Q: What is the target, and where is the site?

A: It is a GST N-terminal domain-containing protein from Actinomycetota. The site combines a helical patch with a strand and nearby loops. All structures and binding outcomes here are computed predictions, with no assay behind them.

Q: The target sequence is: MLELFQTEWCPGSRRIRQRLTELGLDYLNHQVPVEREQRTLLFGLTGSDTVPTLLLEDGSALVGEEEILAYLERHYDESEQADAHRAKAAKARRRYLEEECGCSPLLTH

The starting binder, a nanobody, is: QLQLVESGGGLVQAGGSLRLSCTASGSAQLAGWFRQGPGKEREFVASIKPSGGSTYYADSVKGRFTISRDNAKNTLYLQMNSLKSEDTAVYYCAASQRLTPKRLRIHWGKGTRVTVSS

Predicted starting complex, target first:
């Protein structure tokens, strides 16, 4: 089982979660604290507090978004649902950007 | 090559104490203790930051166990006091070996057995 150490608010973590979905890969999700000094499980295991970090089944770990993506591209083919997942994500992103921007033009403070 | 050697396990009566040590050869970073009880998954016990000495513990061992390190000897210690039968497990240290700046290999020791009898 692949294991991903990540946070919900990290753009790199989000990109890796989406890519794993497009590839049809199951993974265990470890939500780590936003505060790097509190990532004790990740640090105790790897000696690093960087996210995203992907733990592979062979006991190695890949640190950082770029290294993880490079690995995934070399080792996996897209699932038959990848185009559908990308289309849903694009539609959801467009709806958030267009509707919220159009629906909340008034306040900034 | 990387070698991890745990020691200090044994048979002890409930309420007793043991001190575990883990020594790494090479450039691996020691940061944490884990354990695996009979029929259970491996679980986190304690970790310590190499530079600051900040320590963290699983709730089940807080107040009873103390992690420490000796950087000169590249050795990690676990002082276990007030031992309970629930502490019976094989204890492992974990070390990370950096293969490249962005890739690491996680190494486990062979473990040291701790048996707590009532």
């Amino acid at each position: 089982m692949l294991e991903l150490f990540q946070t919900e608010w990290c753009p790199g973590s989000r990109r890796i979660r989406q890519r794993l979905t497009e590839l049809g890969l199951d993974y265990l999700n470890h939500q780590v604290p936003v505060e790097r000094e509190q990532r004790t499980l990740l640090f105790g295991l790897t000696g690093s507090d960087t996210v995203p970090t992907l733990l592979l089944e062979d006991g190695s770990a890949l640190v950082g978004e770029e290294e993880i993506l490079a690995y995934l591209e070399r080792h996996y083919d897209e699932s038959e649902q990848a185009d559908a997942h990308r289309a849903k994500a694009a539609k959801a992103r467009r709806r958030y950007l267009e509707e919220e921007c159009g629906c909340s033009p008034l306040l900034t403070h | 090559q990387l070698q991890l050697v745990e020691s200090g396990g044994g048979l002890v009566q409930a309420g007793g104490s043991l001190r575990l040590s883990c020594t790494a050869s090479g450039s691996a970073q020691l940061a944490g203790w884990f354990r695996q009880g009979p029929g259970k998954e491996r679980e986190f016990v304690a970790s310590i930051k190499p530079s600051g000495g900040s320590t963290y513990y699983a709730d089940s061992v807080k107040g009873r166990f103390t992690i420490s390190r000796d950087n000169a000897k590249n050795t990690l210690y676990l002082q276990m006091n007030s031992l309970k039968s629930e502490d019976t497990a094989v204890y492992y240290c974990a070390a990370s070996q950096r293969l490249t700046p962005k890739r690491l290999r996680i190494h486990w020791g062979k473990g040291t057995r701790v048996t707590v009898s009532s």

How do they meet?

A: Numbering runs sequentially along each chain, without an antibody scheme. Binder Phe34, Ile106 and Trp108 rest against Leu45 in a target helix, while binder Ala31, Lys49 and Pro50 meet target Phe43. Binder Lys102, Leu104 and Ile106 form backbone hydrogen bonds with the target strand at Val63, Ala61 and Gly59.

Q: The first candidate mutates the binder with R98L+R105L. Arg98 has no steady contact, and Arg105 grazes target Gly59 and Ser60. Does the pair tend to improve or spoil binding?

A: It seems to do neither in the prediction, so the start remains the running best. Leu105 settles against those same residues, binder Ser47 meets target Phe43, and binder Arg103 hydrogen-bonds to target Ser60, all without evident benefit.

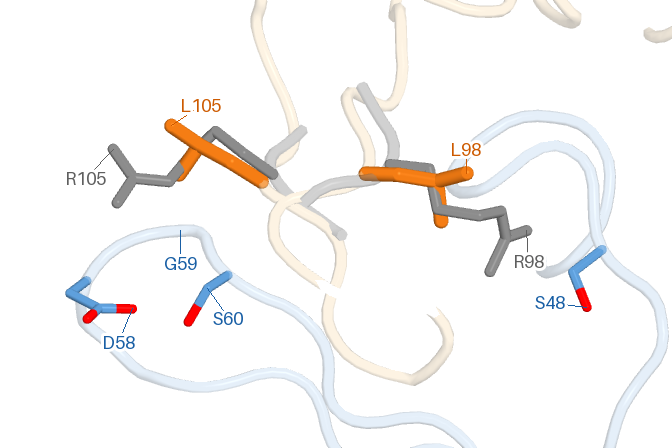
R98L+R105L is shown with target Asp58, Gly59 and Ser60, with old side chains gray, new ones orange and target residues blue. Dashes in these pictures mark polar contacts in a single prediction; only those that persist from model to model count as bonds in the text.

Q: In L99F+R105K, Leu99 has no lasting contact and Arg105 again only brushes the target. Does the modelled complex tighten or loosen?

A: It tightens, making this the running best. Lys105 hydrogen-bonds to the backbone of target Asp58, and binder Arg98 to that of target Thr46. These bonds may explain the gain, though Phe99, still without a steady partner, could act indirectly.

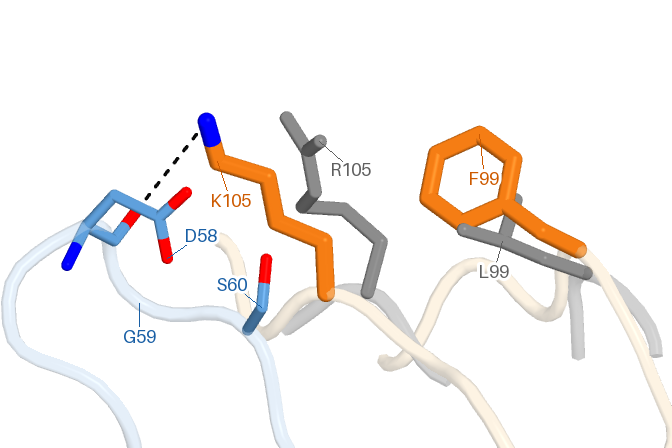
L99F+R105K is shown with target Asp58, Gly59 and Ser60.

Q: S96I+K105R replaces Ser96, which hydrogen-bonds to the target backbone at Thr46, and Lys105, which does so at Asp58. Does binding survive intact?

A: No, predicted binding weakens, and the pair is dropped. Arg105 keeps the backbone bond and adds a salt bridge to target Asp58 and a bond to target Ser60. Ile96 still touches target Thr46 but has no hydroxyl to bond with it, a loss that may outweigh those additions.

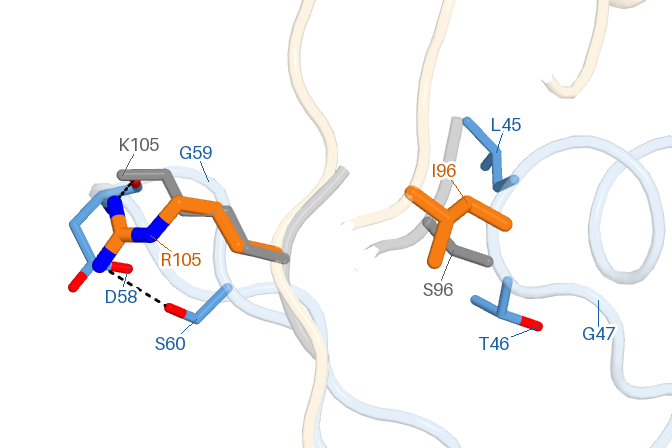
S96I+K105R is shown with target Thr46, Asp58 and Ser60.

Q: Y56Q+S96G changes that same serine and Tyr56, which lies against target Glu37 and Thr40. Could it give a tighter hold?

A: No, the predicted hold is looser, so the running best stands. Gln56 touches target Thr40 and bonds to the backbone of target Glu37, but Gly96 loses steady contact. The missing hydroxyl is again a plausible cause, as is glycine's flexibility.

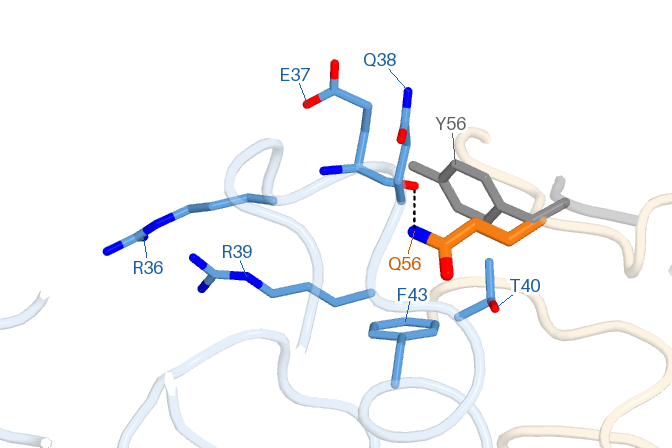
Y56Q is shown with target Glu37, Thr40 and Phe43.

Q: Binder Lys49 leans on target Phe43, and binder Lys102 on target Val63 and Glu67. Could K49S+K102N cost some grip?

A: No, the computed grip stays about as before, and neither mutation is kept. Ser49 hardly reaches target Phe43, while Asn102 retains its contacts and adds a hydrogen bond to the target Val63 backbone. Loss and gain may cancel, or both may matter little.

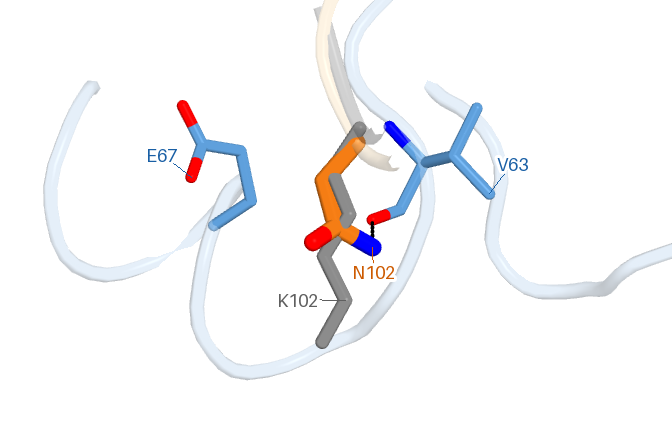
K102N is shown with target Val63 and Glu67.

Q: Binder Ser47 skims target Phe43 and Gly44, and binder Pro50 rests on that phenylalanine. Would S47L+P50S be worth keeping?

A: Yes, predicted binding improves, and it becomes the running best. Leu47 fits against both target residues, while Ser50 has no steady contact. Binder Tyr56 shifts onto target Phe43 as binder Lys49 leaves it, and binder Leu30 reaches target Thr46 as binder Ser96 loses its bond there. Better nonpolar coverage of the helix may be responsible, but neither mutation is isolated.

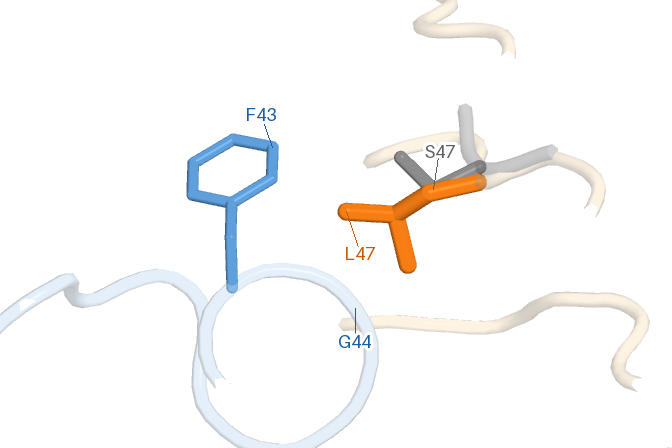
S47L is shown with target Phe43 and Gly44, the old binder laid onto the new pose.

Q: Binder Leu104 nestles against target Thr46 and Ala61, and binder Lys105 contacts target Asp58 and Gly59. Does L104V+K105N tend to improve or spoil binding?

A: It is predicted to spoil it badly and is set aside. Val104 keeps the backbone bond to target Ala61 but loses the packing there, and Asn105 loses the bond to target Asp58. Both side chains may simply be too short.

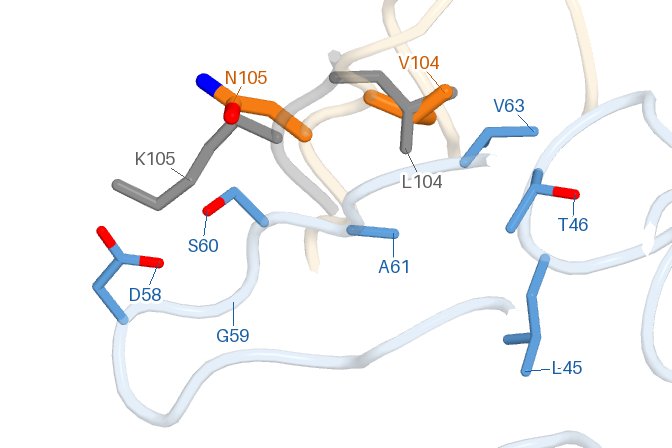
L104V+K105N is shown with target Thr46, Asp58 and Ala61.

Q: L47S+F99Y replaces Leu47, which covers target Phe43 and Gly44, and Phe99, which has no stable partner. Does the modelled complex tighten or loosen?

A: It loosens, so both stay as they were. Ser47 only grazes the helix, Tyr99 finds no partner, and binder Leu30 and Tyr56 lose their recent contacts. This suggests leucine supports that arrangement, although the tyrosine mutation could contribute.

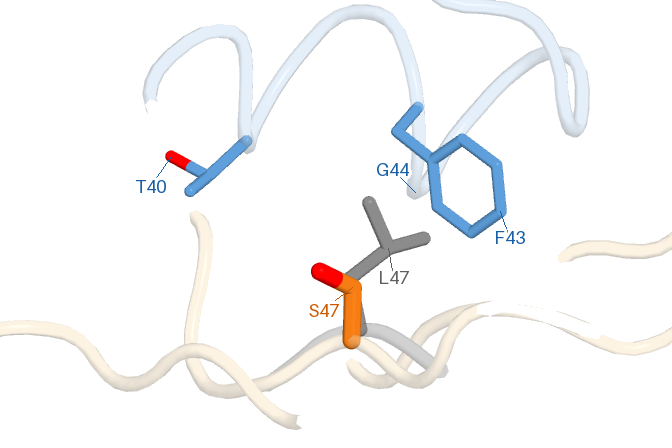
L47S is shown with target Thr40, Phe43 and Gly44, the old binder laid onto the new pose.

Q: Binder Tyr56 now touches target Phe43, and binder Ser96 bonds to the target Leu45 backbone. Does binding survive Y56F+S96I intact?

A: No, predicted binding weakens sharply, and the candidate is dropped. Phe56 moves to target Thr40, Ile96 touches target Leu45 without bonding, and binder Leu30 and Leu47 lose helix contacts. Removing the hydroxyls probably changes how the binder sits.

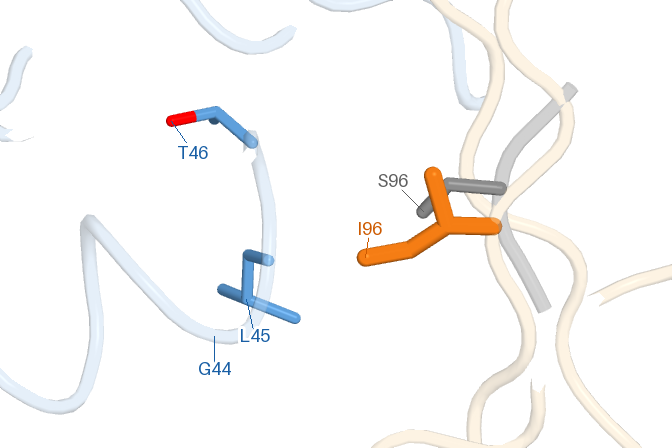
S96I is shown with target Gly44, Leu45 and Thr46.

Q: Q29D+S96T changes that bonding serine and Gln29, which has no regular contact. Could it give a tighter hold?

A: Yes, the predicted hold is tighter, and this becomes the running best. Thr96 keeps the bond to target Leu45, Asp29 stays unengaged, and binder Leu104 gains contact with target Val63. Threonine may hold its hydroxyl more rigidly, but the contacts do not settle which mutation helps.

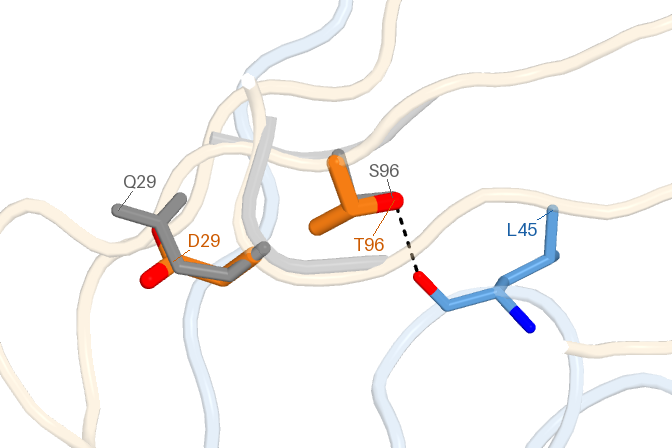
Q29D+S96T is shown with target Leu45.

Q: L47Q+K105T replaces the leucine on target Phe43 and Gly44 and the lysine bonded to target Asp58. Could it cost some grip?

A: Yes, the computed grip loosens, so it is not kept. Gln47 hydrogen-bonds to the backbone of both helix residues, but Thr105 merely brushes the strand. The new bonds apparently fail to repay the lost lysine contact or the cost of burying a polar group.

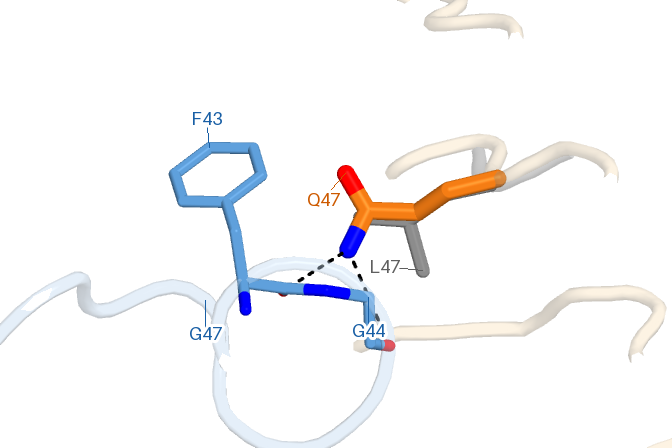
L47Q is shown with target Phe43, Gly44 and Gly47.

Q: Binder Leu30 touches target Thr46, while binder Ile106 lies against target Leu45 and pairs with target Gly59. Would L30P+I106Y be worth adopting?

A: No, predicted binding declines steeply. The binder cannot be placed reliably, so its new contacts are unknown. Proline might distort its loop, or tyrosine might be too bulky beside target Leu45.

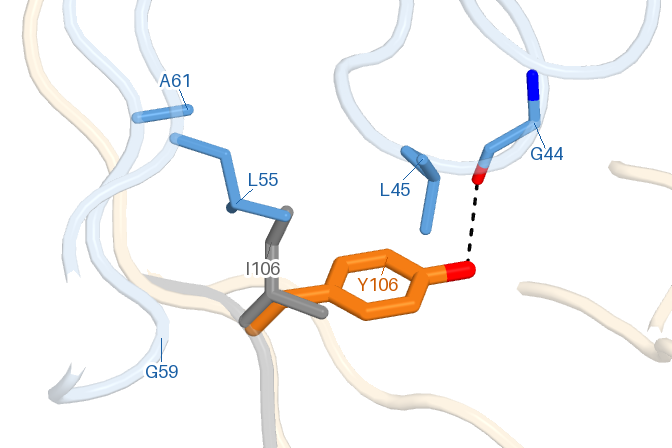
I106Y is shown with target Leu45, Leu55 and Gly59.

Q: L30H+Y56V changes the leucine on target Thr46 and the tyrosine on target Phe43. Does it tend to improve or spoil binding?

A: It tends to spoil predicted binding, leaving the running best unchanged. His30 keeps its contact and bonds to the target Gly44 backbone, but Val56 scarcely reaches target Phe43, and binder Leu104 leaves target Val63. Lost packing may outweigh the added bond.

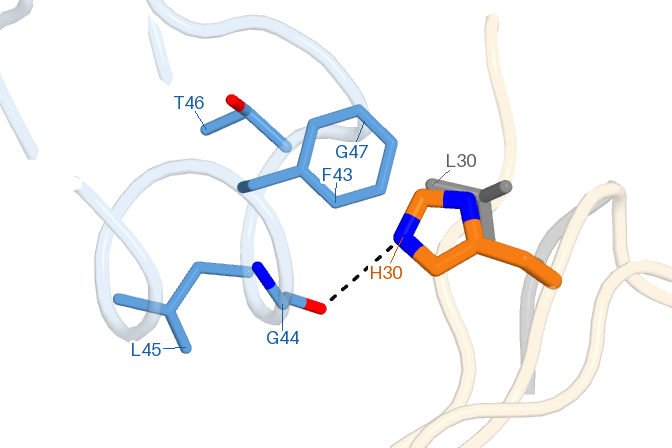
L30H is shown with target Gly44 and Thr46.

Q: Binder Thr96 bonds to target Leu45, and binder Ile106 presses against it. Does T96I+I106N tighten or loosen the modelled complex?

A: The modelled complex loosens greatly, and the pair is discarded. Ile96 trades the hydrogen bond for packing. Asn106 retains its contacts but sets a polar amide against a nonpolar leucine. Either mismatch could explain why binder Leu30, Tyr56 and Arg103 also lose contacts.

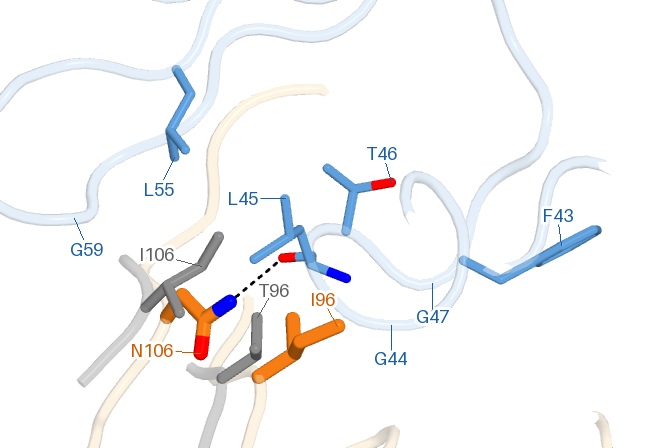
T96I+I106N is shown with target Leu45, Thr46 and Gly59.

Q: L47S+R98I replaces the leucine on target Phe43 and Gly44 and the arginine bonded to the target Thr46 backbone. Does binding survive intact?

A: Yes, it is predicted to stay about the same, and the running best stands. Yet Ser47 loses steady contact, and Ile98 only grazes target Thr46. The contacts do not explain this tolerance, which argues against Leu47 being essential.

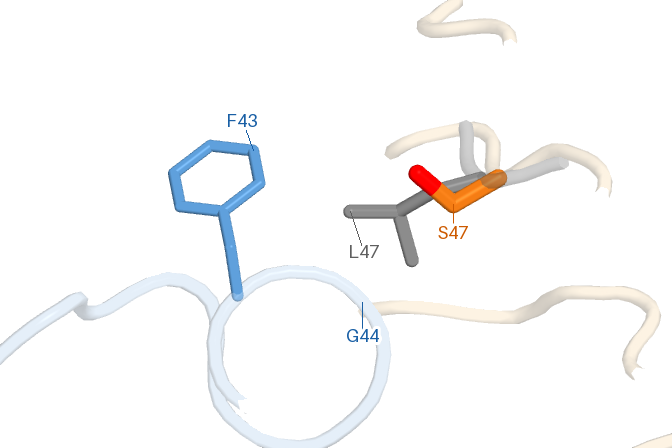
L47S is shown with target Phe43 and Gly44.

Q: K105M+I106Q changes the lysine bonded to target Asp58 and the isoleucine on target Leu45. Could it give a tighter hold?

A: No, the expected hold is far looser, and the candidate is dropped. No dependable arrangement emerges. Methionine cannot replace lysine's hydrogen bond, and glutamine may suit the nonpolar patch poorly, but these explanations are conjecture.

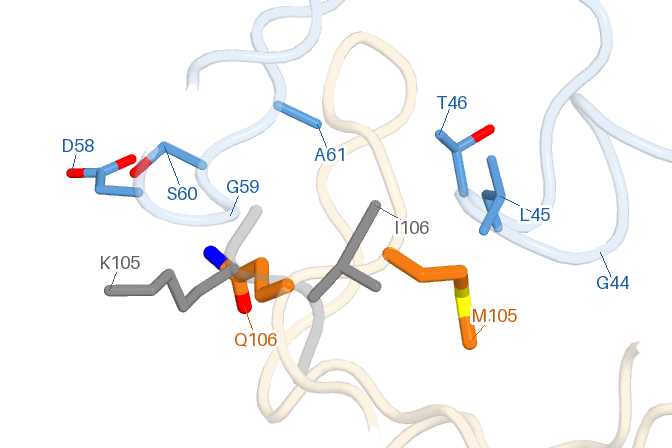
K105M+I106Q is shown with target Leu45, Asp58 and Gly59, the variant laid onto the earlier design's pose.

Q: Which design ranks highest overall?

A: The one carrying Q29D+S47L+P50S+S96T+L99F+R105K. It is predicted to bind far better than the start, with a confidently modelled interface. Its sequence is: QLQLVESGGGLVQAGGSLRLSCTASGSADLAGWFRQGPGKEREFVALIKSSGGSTYYADSVKGRFTISRDNAKNTLYLQMNSLKSEDTAVYYCAATQRFTPKRLKIHWGKGTRVTVSS

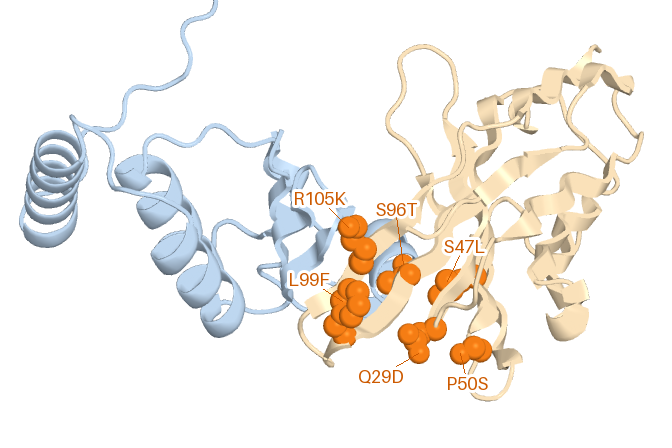
The whole final complex is shown with the target pale blue, the binder pale orange and side chains that differ from the start as orange spheres.

Q: What does this target want from a binder?

A: The predictions favor backbone pairing of binder positions 102, 104 and 106 with the target strand, together with nonpolar cover for the helix. Binder Phe34, Ile106 and Trp108 surround target Leu45, binder Leu30 and Leu104 meet target Thr46, and binder Tyr56 and Leu47 cover target Phe43, though that leucine is sometimes dispensable. They also favor a small hydroxyl-bearing residue at binder position 96 and lysine at 105, both bonding to the target backbone.

Since mutations come in pairs, individual preferences remain inferences. The predictions disfavor binders with isoleucine or glycine at 96, valine at 104, or a polar or aromatic replacement for Ile106, and they give no reason to trade snug packing for extra hydrogen bonds.